Nanobody variants against a RelE/StbE family toxin

The target is a bacterial addiction module toxin of the RelE/StbE family: MVKINWTPQSKNDLIAIADFIAQNSVKYARIQVQRIRERVRQLATFPNSGRIVPELNIPRIREVILGNYRIIYITATDERIDILTIHHSAKLLDI

The starting nanobody (VHH) is: DVQLVESGGGLVQPGGSLRLSCAASGFIFIIKGMGWFRQAPGKEREFIGAIEILGGNTYYAVSEKGRFTISRDNSKNTLYLQMNSLRPEDTAVYYCAAGRGSYYRSPRENYDYWGQGTLVTVSS

This is the structural model for those sequences.
Amino acid sequence: MVKINWTPQSKNDLIAIADFIAQNSVKYARIQVQRIRERVRQLATFPNSGRIVPELNIPRIREVILGNYRIIYITATDERIDILTIHHSAKLLDI
Amino acid sequence: DVQLVESGGGLVQPGGSLRLSCAASGFIFIIKGMGWFRQAPGKEREFIGAIEILGGNTYYAVSEKGRFTISRDNSKNTLYLQMNSLRPEDTAVYYCAAGRGSYYRSPRENYDYWGQGTLVTVSS
């Protein structure tokens, strides 16, 4: 299994997502944060399971899709991935 | 160490155009939300607009009335502000800013890093 490192930006993104959702439902915000964390945790076992980010086309920079969220990460070393950012489609977010 | 350096300011006549640049270093530019602000003498810093990561969408303050265009060149780590139909009230110091995360927003508290600013003067 590889180690998962959450970058400062990805931590801030998760907080922003939670705060945005919590404006309407604190319960749903918690559920969505937990779903994101679980999807990221699966990358420890399957670090190459994400697709290459089509906008970048860099083999080490990959993403997994969870609903409207893009979880963008890099296979930083053979033993570590870094979660770079969690991005909602800008068409749907007004944060 | 994060660094943002604006350039391209100067004196321009009313109705003229300017293109401002912001060179960025010390972070992964393409995954960072970026914004432009300005501050006229004696006024508070005002949001102009922002651009999301990956060359995505832009968002503009209603007050600019479609005269300004924000773009980014991810290969050069550079943010741009194209300003057209300039007016004397556009005279200000213009700042680029890097967002706390991937989201772009109007409130200045969502931006962690700021450039030194570049002066734009619109006068006859």

The site spans the target's helical Q9, N12, D13 and A16, a strand running from L84 to H87, and loops around E55 and beyond H87. Numbering is sequential along each chain, not by an antibody scheme, and residues are the nanobody's unless assigned to the target. Every structure, gain and loss described here is a computational estimate, not a measurement.

1. The first candidate makes two replacements in CDR3, Y103→D and R105→D. Y103 lies against target D13, A16, I17, H88 and L93, while R105 has no steady partner. The modelled interface deteriorates sharply, and the nanobody cannot be placed reliably. Trading an aromatic ring for a carboxylate near target D13 plausibly costs packing and adds repulsion, though either replacement could contribute.

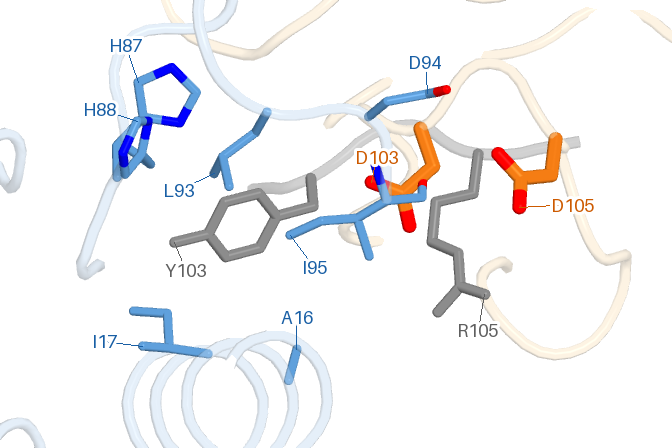
Y103→D and R105→D are overlaid on the parent pose, with old side chains gray, new ones orange, and target residues including A16, I17, H88 and L93 blue. Only one of the repeated predictions is pictured each time, with dashes for its possible hydrogen bonds; the text goes by what most predictions agree on, which may be fewer bonds.

2. Next come E52→F and Y103→S. E52, in CDR2, rests on target H87 and A90, and Y103 spans the target's helix and C-terminal loop. The modelled interface deteriorates, leaving no trustworthy pose. Serine may be too small to stand in for the ring, or phenylalanine too bulky at 52.

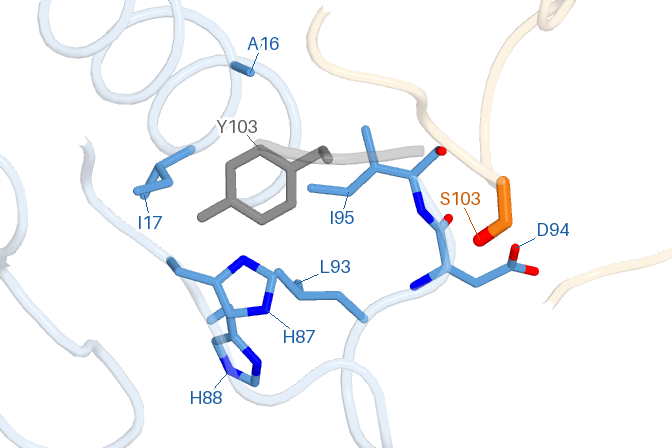
Y103→S is overlaid on the parent pose near target A16, I17, H88 and L93.

3. This candidate pairs E52→S with R105→S, shortening the glutamate on target H87 and A90 and the unengaged arginine. The result is a large deterioration of the modelled interface. No dependable pose emerges, and the contacts do not explain why.

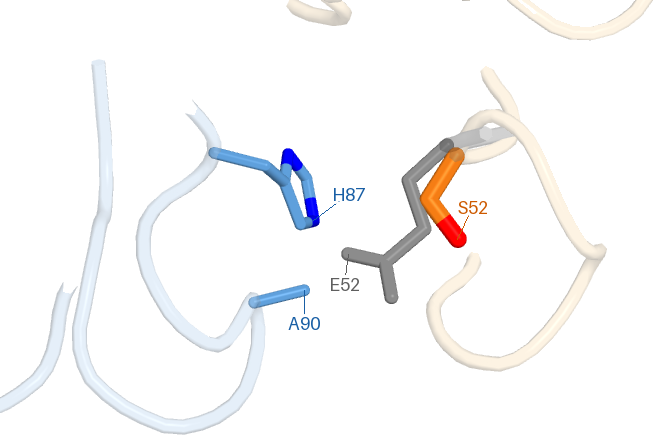
E52→S is overlaid on the parent pose beside target H87 and A90.

4. E52→S, again facing target H87 and A90, now comes with P107→R, at a CDR3 proline with no stable contact. The modelled interface improves, and this becomes the parent sequence, the one subsequent candidates build on. S52 only grazes target H87, R107 brushes target I95, and S102 loses its hold on target H87. Since E52→S also appears in candidate 3, its company seems to matter: keeping R105, freeing the loop from proline or adding R107 may make the difference.

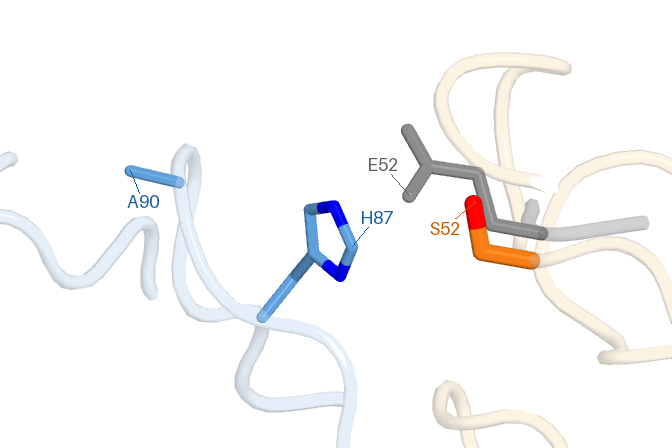
E52→S is shown with target H87 and A90.

5. Y104→E and R107→Y alter a CDR3 tyrosine resting on target L92 and the arginine just reaching target I95. Here the modelled interface deteriorates severely, with no reliable placement. A carboxylate would be a poor partner for leucine, but its effect cannot be separated from the arginine's removal.

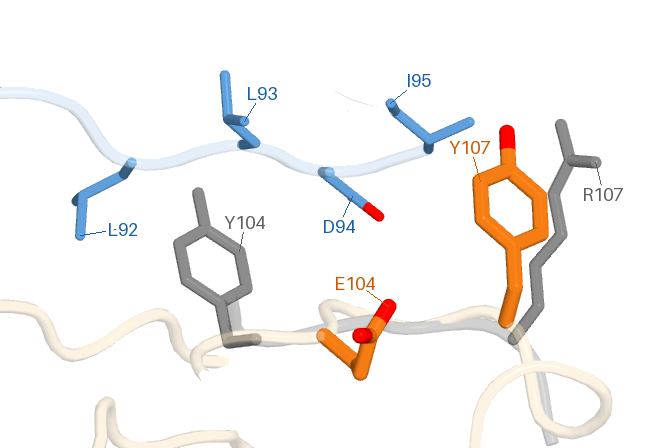
Y104→E and R107→Y are overlaid on the parent pose along target L92 to I95.

6. S102→R stands alone. The serine hydrogen-bonds to target D13 through both backbone and side chain, and also to the backbone of target I86. The modelled interface deteriorates greatly, and the pose becomes uncertain. Arginine probably cannot fit where a small hydroxyl sits between the target's helix and strand, even with an aspartate nearby.

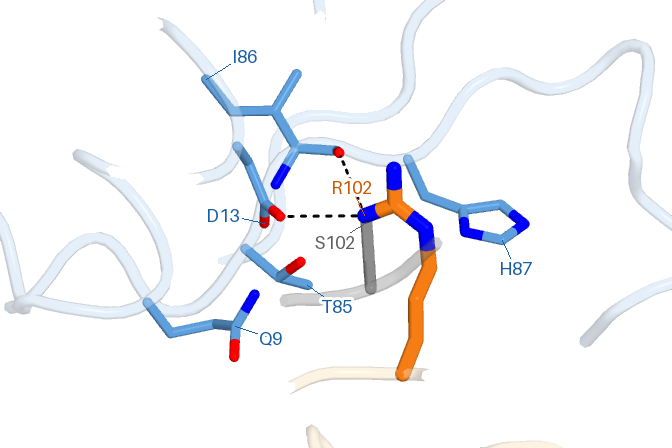
S102→R is shown among target D13, T85, I86 and H87.

7. I53→G removes a CDR2 side chain lying on target H87, and E109→G removes a CDR3 side chain without a steady contact. The modelled interface improves, and both glycines enter the parent sequence. G53 hardly meets target H87, but L54 moves from target E55 onto target I72 and H87, and I31 gains packing against target Q9. S102 gives up side-chain hydrogen bonds to target D13 and I86. Glycine may let CDR2 settle its leucine onto the strands, although E109→G could also help.

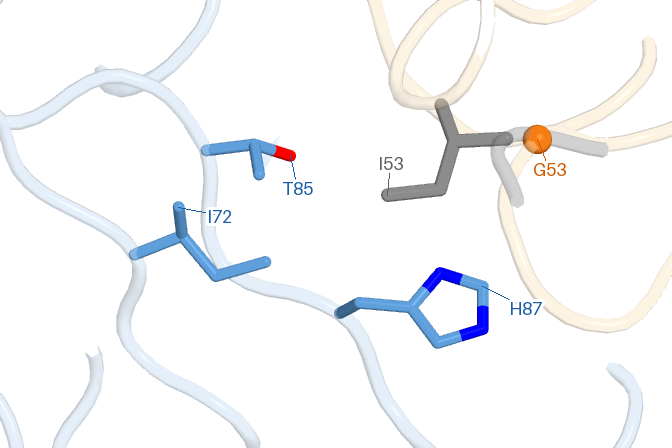
I53→G is shown with target I72, T85 and H87.

8. The next pair is I31→L and G53→K. In CDR1, I31 nestles against target Q9, L84 and T85 and makes a backbone hydrogen bond to that glutamine; G53 skims target H87. The modelled interface deteriorates steeply, yielding no credible pose. Leucine's different branching may fit badly, or lysine may crowd the space beside L54.

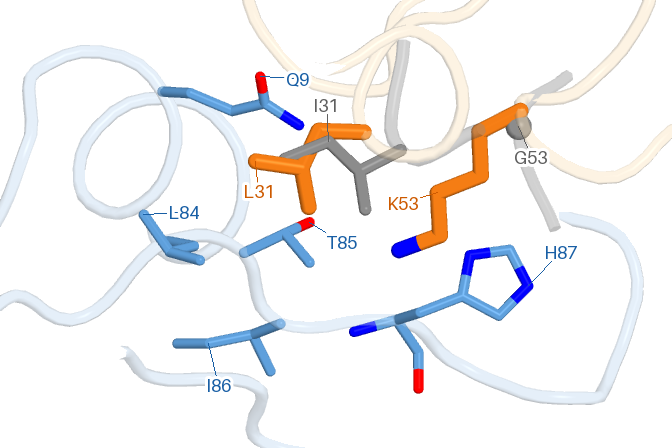
I31→L and G53→K are overlaid on the parent pose near target Q9, L84, T85 and H87.

9. R100→S shortens a CDR3 arginine in glancing contact with target Q9 and N12. The modelled interface deteriorates, even though S100 makes a backbone hydrogen bond to target N12. Arginine's reach or charge may offer more than its light contacts suggest.

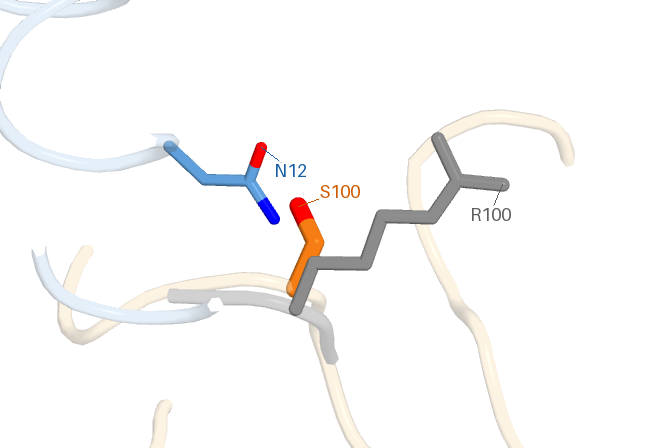
R100→S is shown beside target N12.

10. I31→T changes the isoleucine on target Q9, L84 and T85, while S106→H enlarges a CDR3 serine that grazes target I95. A large deterioration of the modelled interface follows, without a settled pose. Threonine keeps the branching but offers less nonpolar surface, which may matter; so may the histidine's bulk.

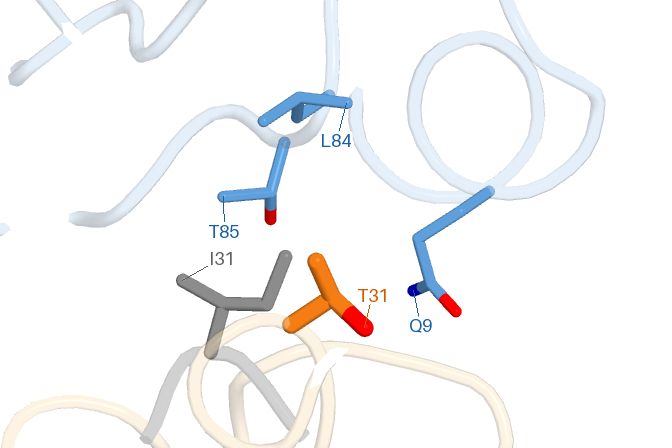
I31→T is shown with target Q9, L84 and T85.

11. Y103→L replaces a tyrosine that now contacts target D13 and L92 and hydrogen-bonds to the backbone of target I86 and H88. With this single change the modelled interface deteriorates. Leucine scarcely reaches target H88, although Y104 gains contact with target L92. Hydrophobicity alone seems insufficient without tyrosine's length, ring or hydroxyl.

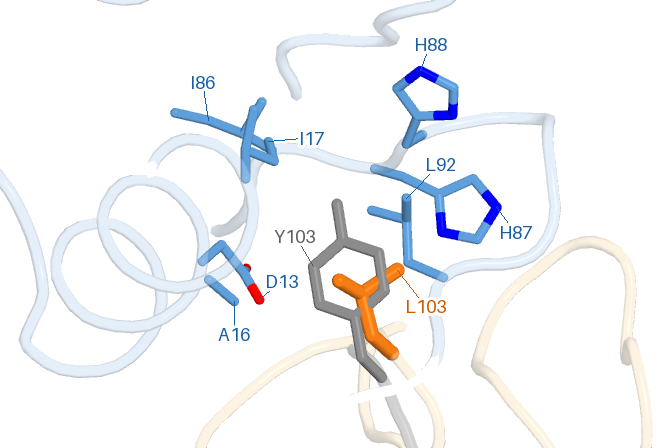
Y103→L is shown among target D13, I86, H88 and L92.

12. I30→L and L54→T affect a CDR1 isoleucine on target E55 and L56 and the leucine on target I72 and H87. The modelled interface deteriorates. L30 keeps the same partners, while T54 touches and hydrogen-bonds to target H87 but misses target I72, and I31 slips off target L84. The new polar bond apparently does not repay the lost nonpolar packing, though neither replacement is isolated.

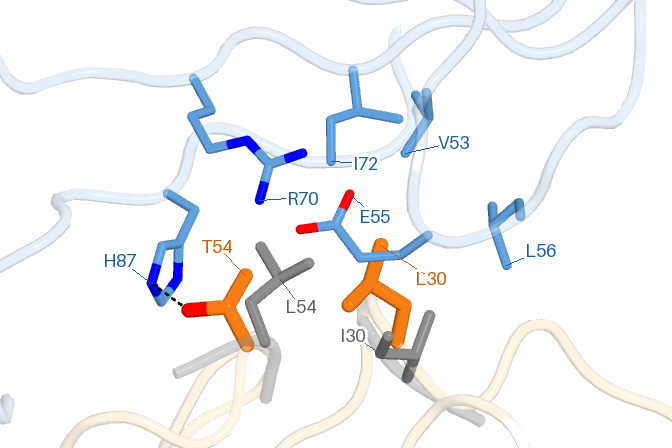
I30→L and L54→T are shown with target E55, L56, I72 and H87.

13. In CDR3, G101→N adds a side chain at the fringe of target Q9 and D13, and Y104→H changes a ring now resting on target L93. Relative to the parent sequence, the modelled interface deteriorates. N101 remains peripheral, H104 meets target L92 and R105 meets target I95, but S102 loses its backbone hydrogen bond to target D13. The loop may need glycine's flexibility, the larger ring, or both.

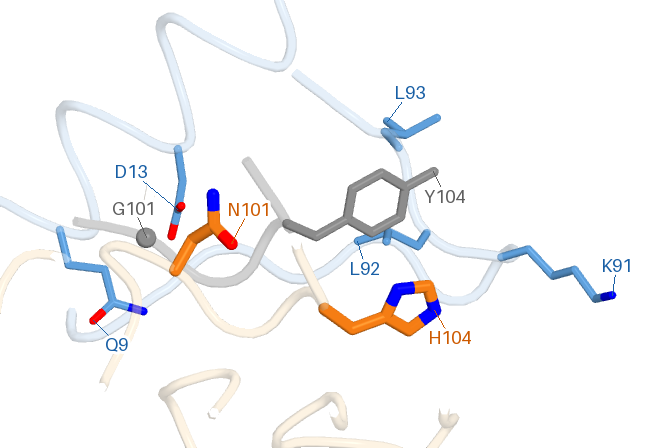
G101→N and Y104→H are shown with target Q9, D13, L92 and L93.

14. R105→S is made by itself, at an arginine that now lies against target D94 and forms a salt bridge with it. The modelled interface improves, and the serine joins the parent sequence. S105 hydrogen-bonds to target D94, R107 closes on that aspartate, R100 gains a backbone hydrogen bond to target N12, and S102 contacts target H87. Y103 loses its contact with target D13 and its bonds to target I86 and H88. A smaller residue may let CDR3 reseat while R107 supplies the charge, an option candidate 3 lacks with proline at 107.

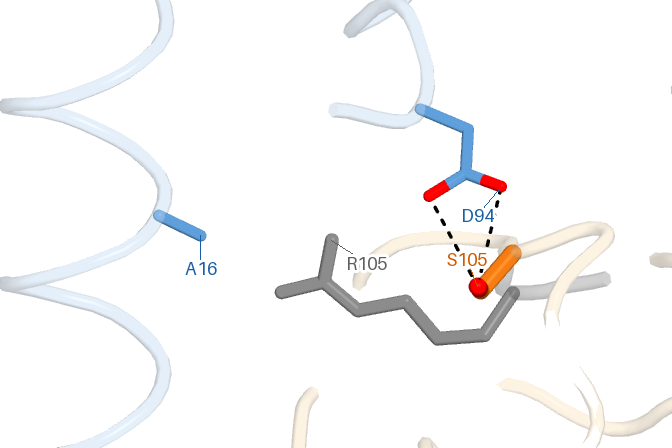
R105→S is shown with target A16 and D94.

15. S52→N and N57→S exchange two lightly engaged CDR2 residues, the first near target H87 and the second near target S89, A90 and K91. The modelled interface deteriorates. N52 brushes target K91 and L92, and S57 settles on that lysine as Y104 leaves it. Y103 gains contacts, but R100 loses its bond to target N12 and S102 its packing on target H87, suggesting that the exchange disturbs neighbouring CDR3.

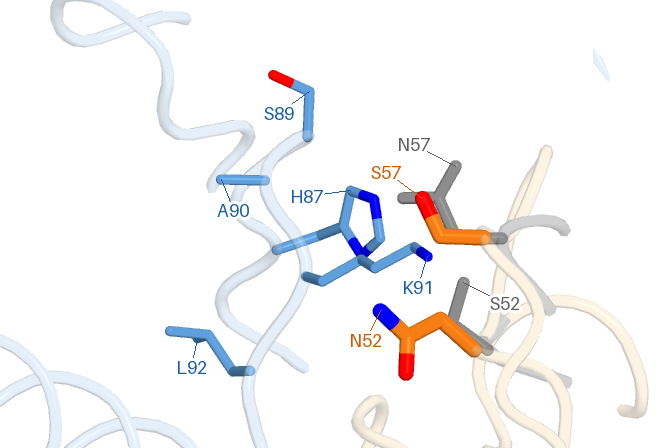
S52→N and N57→S are shown with target H87, S89, A90, K91 and L92.

16. I30→R puts a positive charge where isoleucine lies on target E55 and L56. The modelled interface deteriorates sharply. Arginine keeps both partners, while S102 leaves target H87 and gains a hydrogen bond to target D13. The local contacts do not explain so large an effect; perhaps the long, charged side chain shifts the whole nanobody.

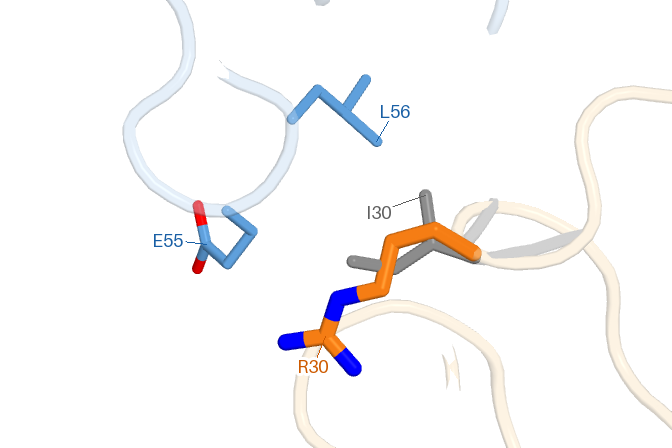
I30→R is shown beside target E55 and L56.

Candidate 14 ranks best overall, with a confidently modelled interface far better than the starting one. It carries E52→S, I53→G, R105→S, P107→R and E109→G: DVQLVESGGGLVQPGGSLRLSCAASGFIFIIKGMGWFRQAPGKEREFIGAISGLGGNTYYAVSEKGRFTISRDNSKNTLYLQMNSLRPEDTAVYYCAAGRGSYYSSRRGNYDYWGQGTLVTVSS

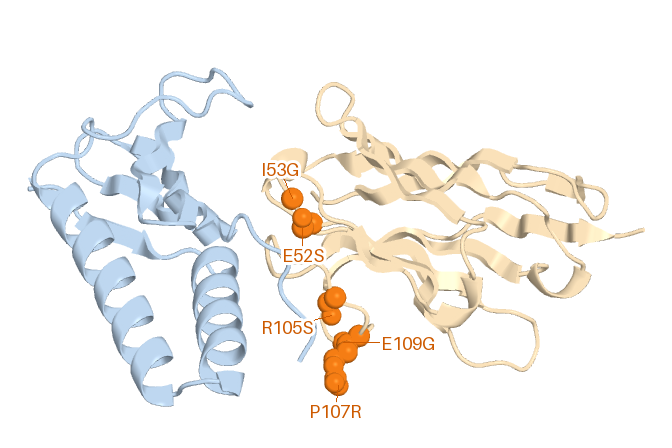
The final complex is shown with the target pale blue, the nanobody pale orange and side chains that differ from the start as orange spheres.

The predictions favor aliphatic packing from CDR1 and CDR2: I30 on target E55 and L56, I31 on target Q9, L84 and T85, and L54 on target I72 and H87, with small residues at 52 and 53. In CDR3 they favor arginine at 100 beside target N12, serine at 102 between target D13 and H87, and tyrosines at 103 and 104, the first on target A16 and the second on target K91 and L92. Target D94 is best served by hydrogen bonds from S105 and S106 and a salt bridge from R107.

Single replacements argue against arginine at 30 or 102, serine at 100 and leucine at 103, and for serine over arginine at 105 once R107 is present. Less certainly, because they come in pairs, the predictions also disfavor acidic residues in place of the tyrosines, changes to I31, and added bulk at 52, 53, 101 or 106.